The target is bacterial cyclic pyranopterin monophosphate synthase.

Target sequence: MEELTHFNEQGRARMVDVSAKERTQRVARAGGRVLMSPATLELVRTGGIKKGDVLAVAQVAGIMAAKRCWELIPMCHPIQLTGVDVSFSLEEDGIALEASCRCCGETGVEMEAMTAASVAALTIYDMCKAVQRDMVVTDVRLLEKDGGKSGHFVRPEGEGEHGKHAE

Starting minibinder: SGEGYMRFLEQFKGFVNPDNAELQAAVAEIERRMTAVYAKEQKEEAEGMTEAQEKENLAAYQKLIEMMIAVLQAD

Here is the predicted structure of the unmutated complex.
């Protein structure tokens, strides 16, 4: 049905207004990585970073960042999130992390997920920097989004395109 | 350090909806418990903290961080 074909005196303003009023369940997942030496990673794994549980603190920081994403990313709108989480996997060369966000609203939550992943990664860096100065935050990217008119997106696995970095 | 956790507590309090009485009650309980852990830790440091006391304090802080996560996810 084409309510979008009805114009007002501003032309497309009516279409935008209808689109902006559509409220759906929106979800997004974003990933990131903190590359670190095996020695630093072992300290994280064994609780040897003295100021506490690196991953739990990074989780809180990421959740807080998602809730205030609009204060950091100027074109983002304030959004009432209905779910936020950040999770971690310890890998051979660092820590992988994933942030997920959901809301019921008119805009997607991919920037909230991306911001949560970024801030969680920076928090890991900050808590470990006394033992290693040259960690790398990398691989911040959208993994999945759904619930908007553009449909479901899932980042293809293993493309790493060469996402393999140069060998 | 416990001082870092107390600064973290103050920032956390600003992220919880002030008009949600149930969540604000949880925030107050987290603040009460974390302040008590900090005070206990300070006394133990002044007297020479044992390894067992250090582990107990870290576990208490860990539990409070888990409560913070639950509050933020419920907000």
């Amino acid at each position: 049905m084409e309510e979008l074909t009805h114009f007002n005196e501003q032309g497309r303003a009516r279409m935008v207004d209808v689109s902006a009023k559509e409220r759906t369940q929106r979800v997004a997942r974003a990933g990131g990585r903190v590359l670190m030496s095996p020695a630093t990673l072992e300290l994280v794994r064994t609780g040897g970073i003295k100021k506490g549980d690196v991953l739990a603190v990074a989780q809180v920081a990421g959740i807080m960042a998602a809730k205030r994403c609009w204060e950091l990313i100027p074109m983002c709108h304030p959004i009432q999130l209905t779910g936020v989480d950040v999770s971690f996997s310890l890998e051979e060369d660092g820590i992988a992390l994933e942030a997920s966000c959901r809301c019921c609203g008119e805009t997607g939550v991919e920037m909230e997920a991306m911001t949560a992943a970024s801030v969680a990664a920076l928090t890991i860096y900050d808590m470990c920097k006394a033992v290693q100065r040259d960690m790398v935050v990398t691989d911040v990217r959208l993994l999945e989004k759904d619930g908007g008119k553009s449909g479901h997106f899932v980042r293809p696995e293993g493309e790493g395109e060469h996402g393999k970095h140069a060998e | 350090s416990g001082e870092g956790y107390m600064r973290f507590l103050e920032q956390f309090k600003g992220f919880v909806n002030p008009d949600n009485a149930e969540l604000q009650a949880a925030v107050a309980e987290i603040e009460r418990r974390m302040t008590a852990v900090y005070a206990k830790e300070q006394k133990e440091e002044a007297e020479g903290m044992t390894e067992a006391q250090e582990k107990e304090n870290l576990a208490a802080y860990q539990k409070l961080i888990e409560m913070m996560i639950a509050v933020l996810q419920a907000d």

Every structure and binding outcome here is a computed prediction, not a measurement.

The first variant makes the change Q62S in the binder's third helix, where Gln62 touches and hydrogen-bonds to target Asp53. The modeled complex suggests that Q62S tightens binding, and this becomes the working design. Serine keeps both interactions, perhaps with less flexibility to lose on binding.

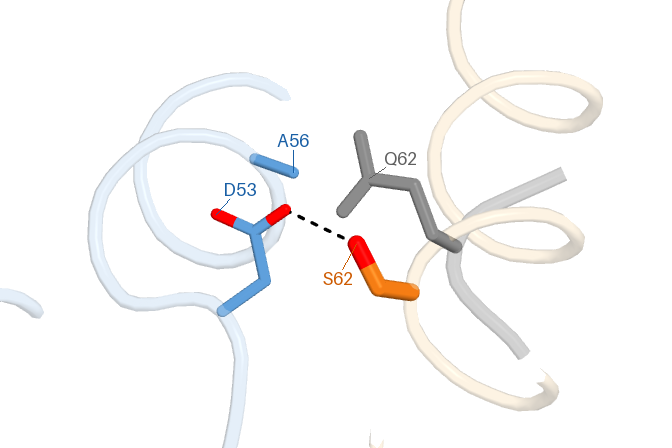
Q62S beside target Asp53 and Ala56, with the old side chain gray, the new one orange and target residues blue. These views use one predicted model apiece and draw its polar contacts as dashes; the text goes by what most predictions agree on, which may be fewer bonds.

F12K replaces a first-helix phenylalanine that only grazes target Met64. The predicted result is a large loss of binding relative to the working design. The variant cannot be placed reliably on the target, so contacts offer no explanation; Phe12 may support the binder's own fold.

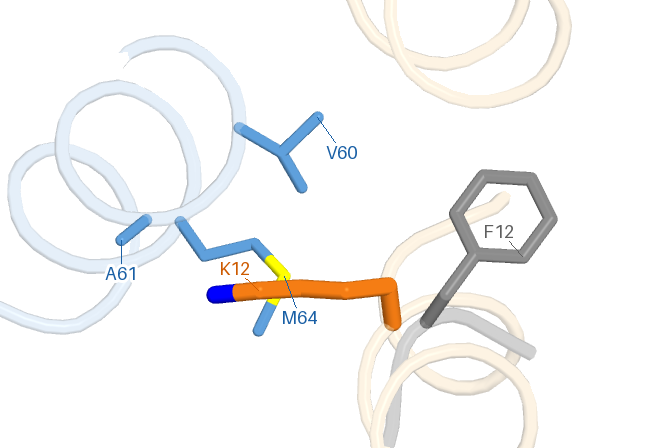
F12K laid onto the earlier pose, near target Val60, Ala61 and Met64.

M68Y and L72F come together in the third helix, where Met68 brushes target Val60 and Leu72 rests against target Ile63. What the pair does, in the prediction, is sharply reduce binding. No dependable complex emerges. The rings may crowd the target helix, but neither can be blamed alone.

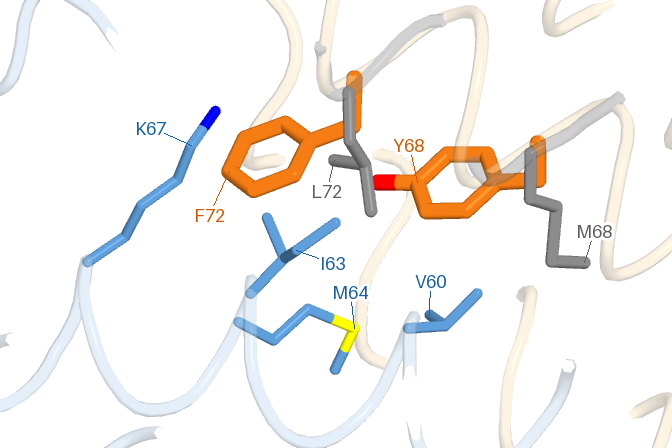
M68Y and L72F laid onto the earlier pose, near target Val60, Ile63, Met64 and Lys67.

Next, Q11I accompanies S62Y. Binder Gln11 skims target Met64, while Ser62 hydrogen-bonds to target Asp53. Per the model, binding moves downward. Ile11 now meets Met64, and Tyr62 lies against target Asp53 and Ala56 without the hydrogen bond. That loss may matter, though the two changes are not separated.

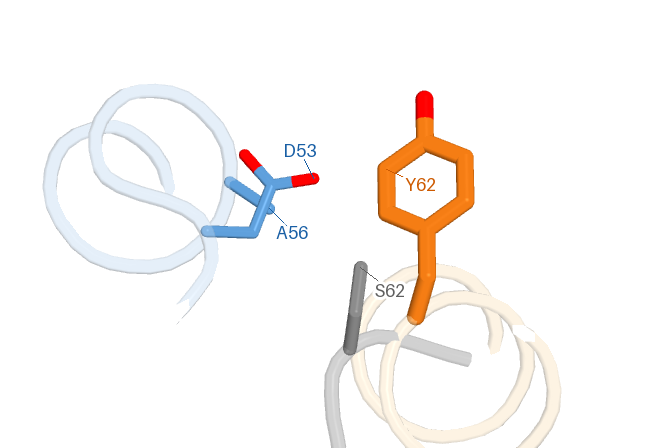
S62Y beside target Asp53 and Ala56.

L58I alters a third-helix leucine lying loosely along the target loop from Ile49 to Gly52. Binding is expected to be on par with the working design, which keeps leucine. Ile58 sits closer against Gly52, apparently too small a gain to matter.

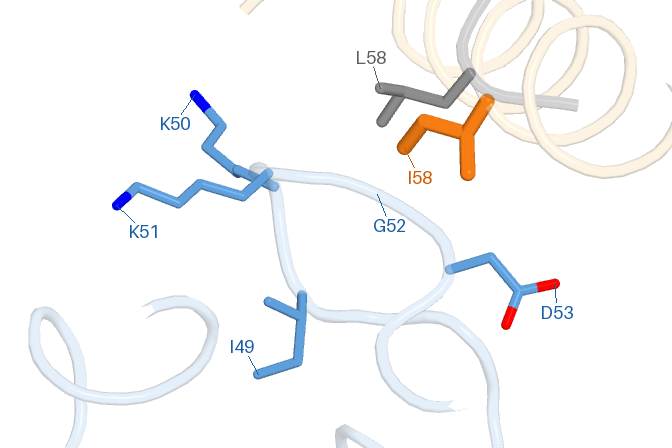
L58I along the target loop from Ile49 to Asp53.

F8L shrinks a first-helix residue that contacts target Val57, Val60 and Met64. The modeled complex points to tighter binding, and the change is carried forward. Leu8 keeps Val60 and Met64, while binder Tyr5 takes over Val57 and binder Ile65 reaches Val60. Removing the ring may let these neighbors settle onto the hydrophobic patch.

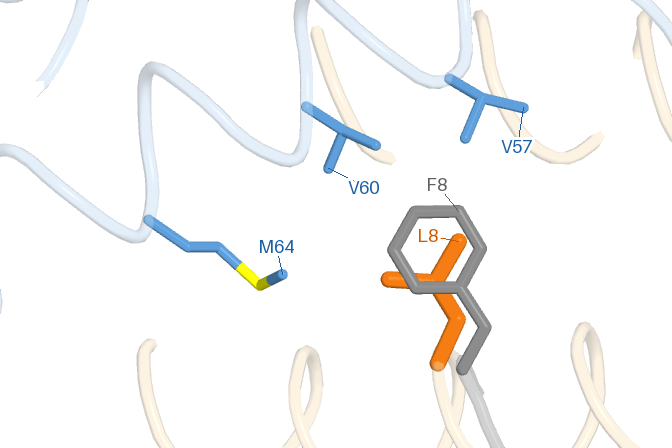
F8L facing target Val57, Val60 and Met64.

Q11W puts a large ring where binder Gln11 lightly touches target Met64. The computed result is a loss of binding relative to the working design. Trp11 leans on Met64, but binder Leu8 and Ile65 leave target Val60, and binder Tyr5 loses its hydrogen bond to the backbone of target Lys51. Hydrophobic bulk here seems to buy one contact at the expense of others.

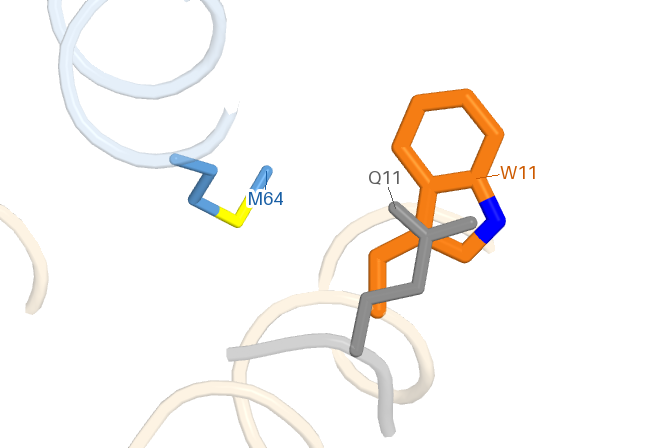
Q11W beside target Met64.

S62R places a positive charge where binder Ser62 hydrogen-bonds to target Asp53. Its predicted effect, basically, is to reduce binding. Arg62 forms a salt bridge with Asp53, yet binder Tyr5 loses its bond to target Lys51 and binder Ile65 parts from target Val60. Complementary charge probably cannot make up for an overlong side chain.

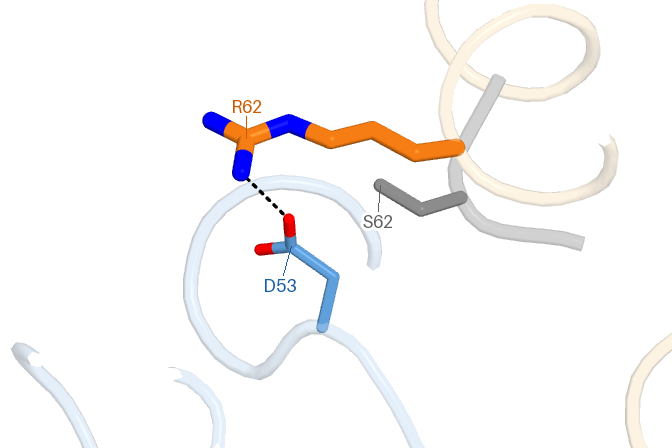
S62R beside target Asp53.

Q73W changes a third-helix glutamine that touches target Ile63 and hydrogen-bonds to the target's Asp85 and Val84 backbone. Modeled binding falls below that of the working design. Trp73 retains both bonds but lies against Asp85 instead of Ile63, and binder Ile65 loses target Val60. The bulky ring may shift the helix.

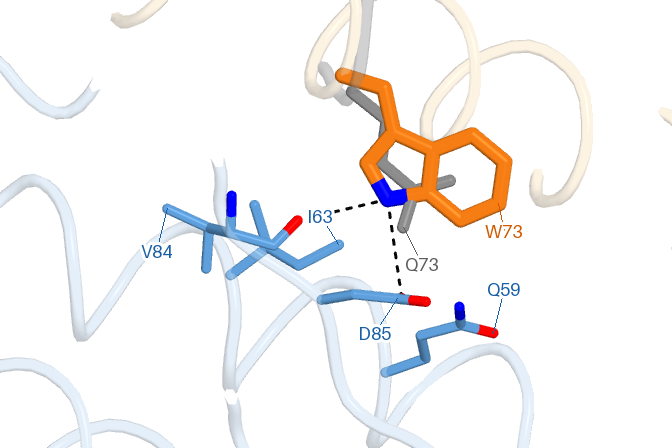
Q73W among target Gln59, Ile63, Val84 and Asp85.

F15V trims a first-helix residue resting against target Met64, Lys67 and Arg68. This variant is expected to bind more strongly, and it becomes the working design. Valine touches the same residues, so the contacts do not explain the gain. A compact hydrophobic group may simply fit more easily among these long side chains.

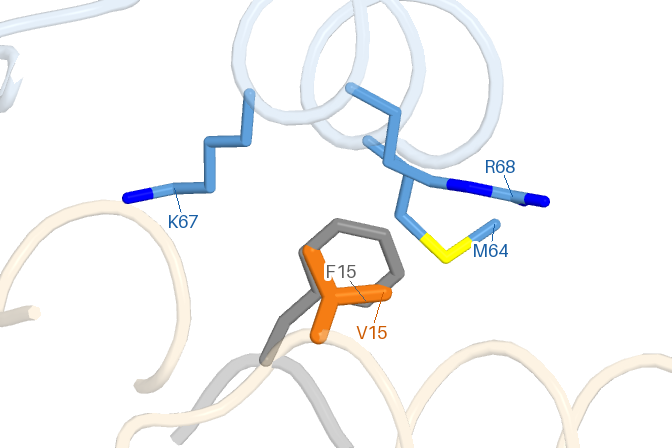
F15V facing target Met64, Lys67 and Arg68.

S62D puts an acid in place of the binder serine bonded to target Asp53. The modeled complex suggests that this loosens binding. Asp62 hydrogen-bonds to the Asp53 backbone but brings two negative charges close, and binder Leu8 and Ile65 lose target Val60. Repulsion is the likely cause.

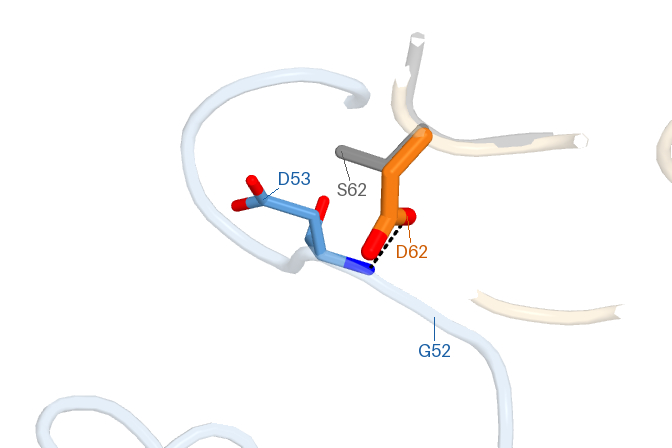
S62D beside target Gly52 and Asp53.

V15K and S62N are made together, where binder Val15 contacts target Met64, Lys67 and Arg68, and Ser62 bonds to target Asp53. For binding, the prediction is a large loss. Lys15 keeps those neighbors but sets its positive charge near Arg68, while Asn62 bonds to the Asp53 backbone. Repulsion plausibly contributes, though either change could be costly.

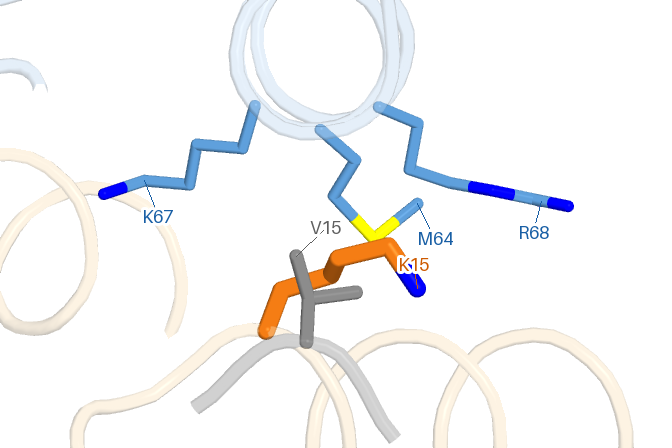
V15K facing target Met64, Lys67 and Arg68.

F12M substitutes a flexible chain for the binder ring that grazes target Met64. What it does, as modeled, is reduce binding. Met12 is just as peripheral, while binder Ile65 loses target Val60 and other contacts rearrange. The effect may be indirect, arising from how the binder's helices fit together.

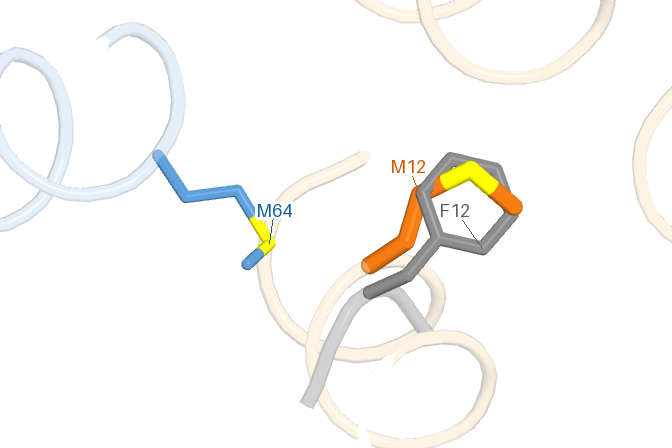
F12M near target Met64.

L72K changes a binder leucine that now lies against target Ile63, Met64 and Lys67, its backbone hydrogen-bonded to Lys67. Per the model, binding drops steeply. Lys72 loses Met64 and the hydrogen bond, and sits close to the like charge of Lys67. A charged group appears ill-suited to this hydrophobic surface with its positive rim.

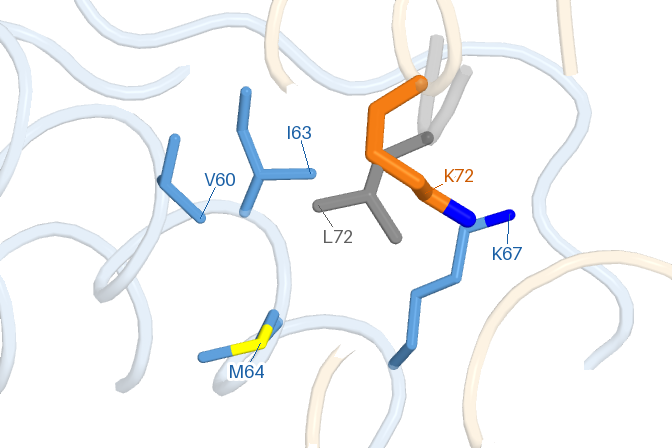
L72K among target Val60, Ile63, Met64 and Lys67.

F12L offers a branched hydrophobic residue in place of binder Phe12, at the fringe of target Met64. The variant is expected to bind more weakly than the working design. Leu12 also hardly reaches Met64, and binder Ile65 again loses target Val60. With lysine, methionine and leucine all falling short, a structural role for the ring is a reasonable inference.

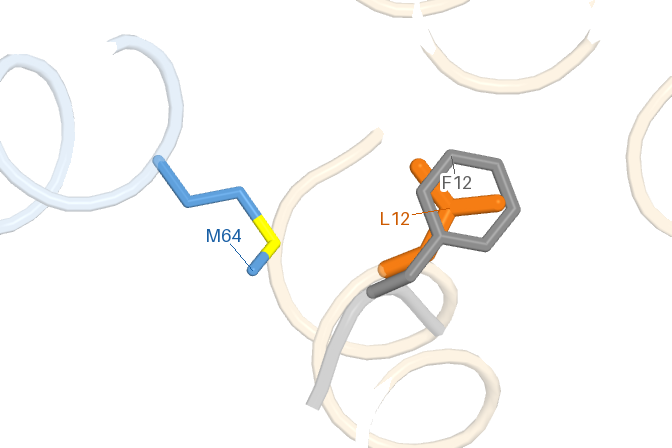
F12L near target Met64.

I65L and E66H alter adjacent third-helix residues: Ile65 contacts target Ala56 and Val60, and Glu66 holds a negative charge near target Asp53. The modeled complex indicates tighter binding, and both changes are kept. Leu65 adds target Val57, while His66 only brushes Asp53 and Ala56 and removes the like-charge pairing. Better packing, less repulsion or both could be responsible.

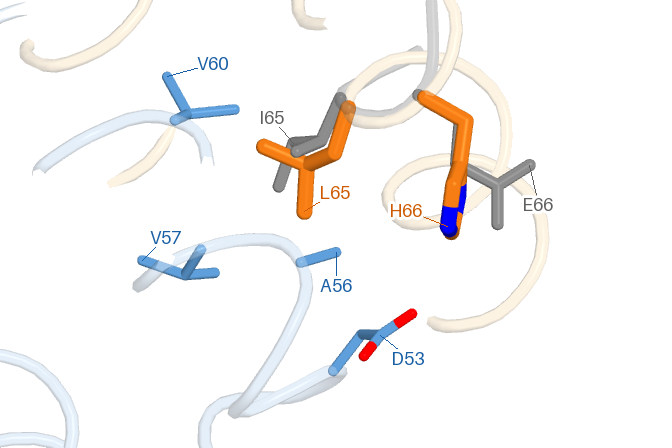
I65L and E66H facing target Asp53, Ala56, Val57 and Val60.

Q73H replaces binder Gln73, which at this point hydrogen-bonds only to target Asp85. The predicted result is parity in binding, so glutamine stays. His73 keeps the bond and rests against Asp85, but binder Leu72 loses target Met64 and its backbone bond to target Lys67. These effects may cancel.

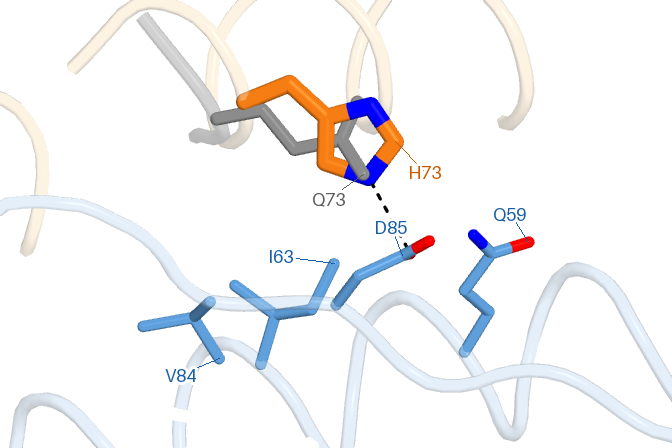
Q73H among target Gln59, Ile63, Val84 and Asp85.

The best design overall carries F8L, F15V, Q62S, I65L and E66H. It is predicted to bind far better than the starting design, with a confidently modeled interface.

Final sequence: SGEGYMRLLEQFKGVVNPDNAELQAAVAEIERRMTAVYAKEQKEEAEGMTEAQEKENLAAYSKLLHMMIAVLQAD

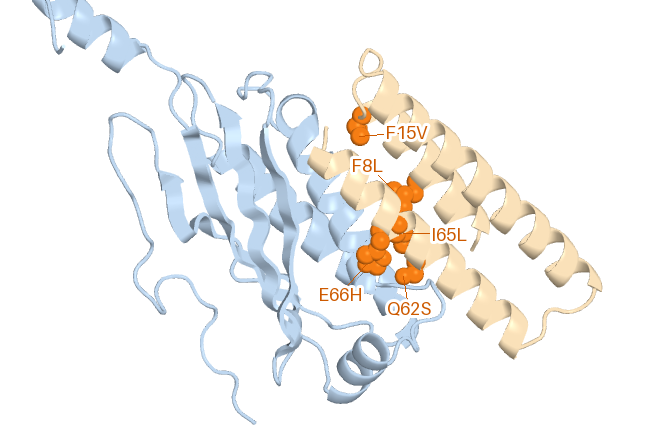
The whole final complex, with the target pale blue, the binder pale orange and side chains that differ from the start as orange spheres.

The predictions favor a binder that covers the target's hydrophobic helix face, from Ala56 to Met64, with modest aliphatic side chains: Leu8 and Val15 from the first helix, and Leu65, Ile69 and Leu72 from the third. Many variants with weaker predicted binding lose contact between binder position 65 and target Val60. Smaller is not always preferred, since binder Phe12 outperforms every replacement tried despite scarcely meeting the target.

Around that core, the models favor a small, neutral hydrogen-bonding residue, serine, at binder position 62 opposite target Asp53. The modeled rim also pairs binder Tyr5 with the target's Lys51 backbone, the binder's Gly14 backbone with target Arg68, binder Asp75 with target Lys67, and glutamine or histidine at binder position 73 with target Asp85.

The predictions disfavor acids close to target Asp53, lysines close to target Lys67 and Arg68, and tryptophan at binder positions 11 and 73. An added contact, even a salt bridge, seems a poor trade when it disturbs the fit elsewhere.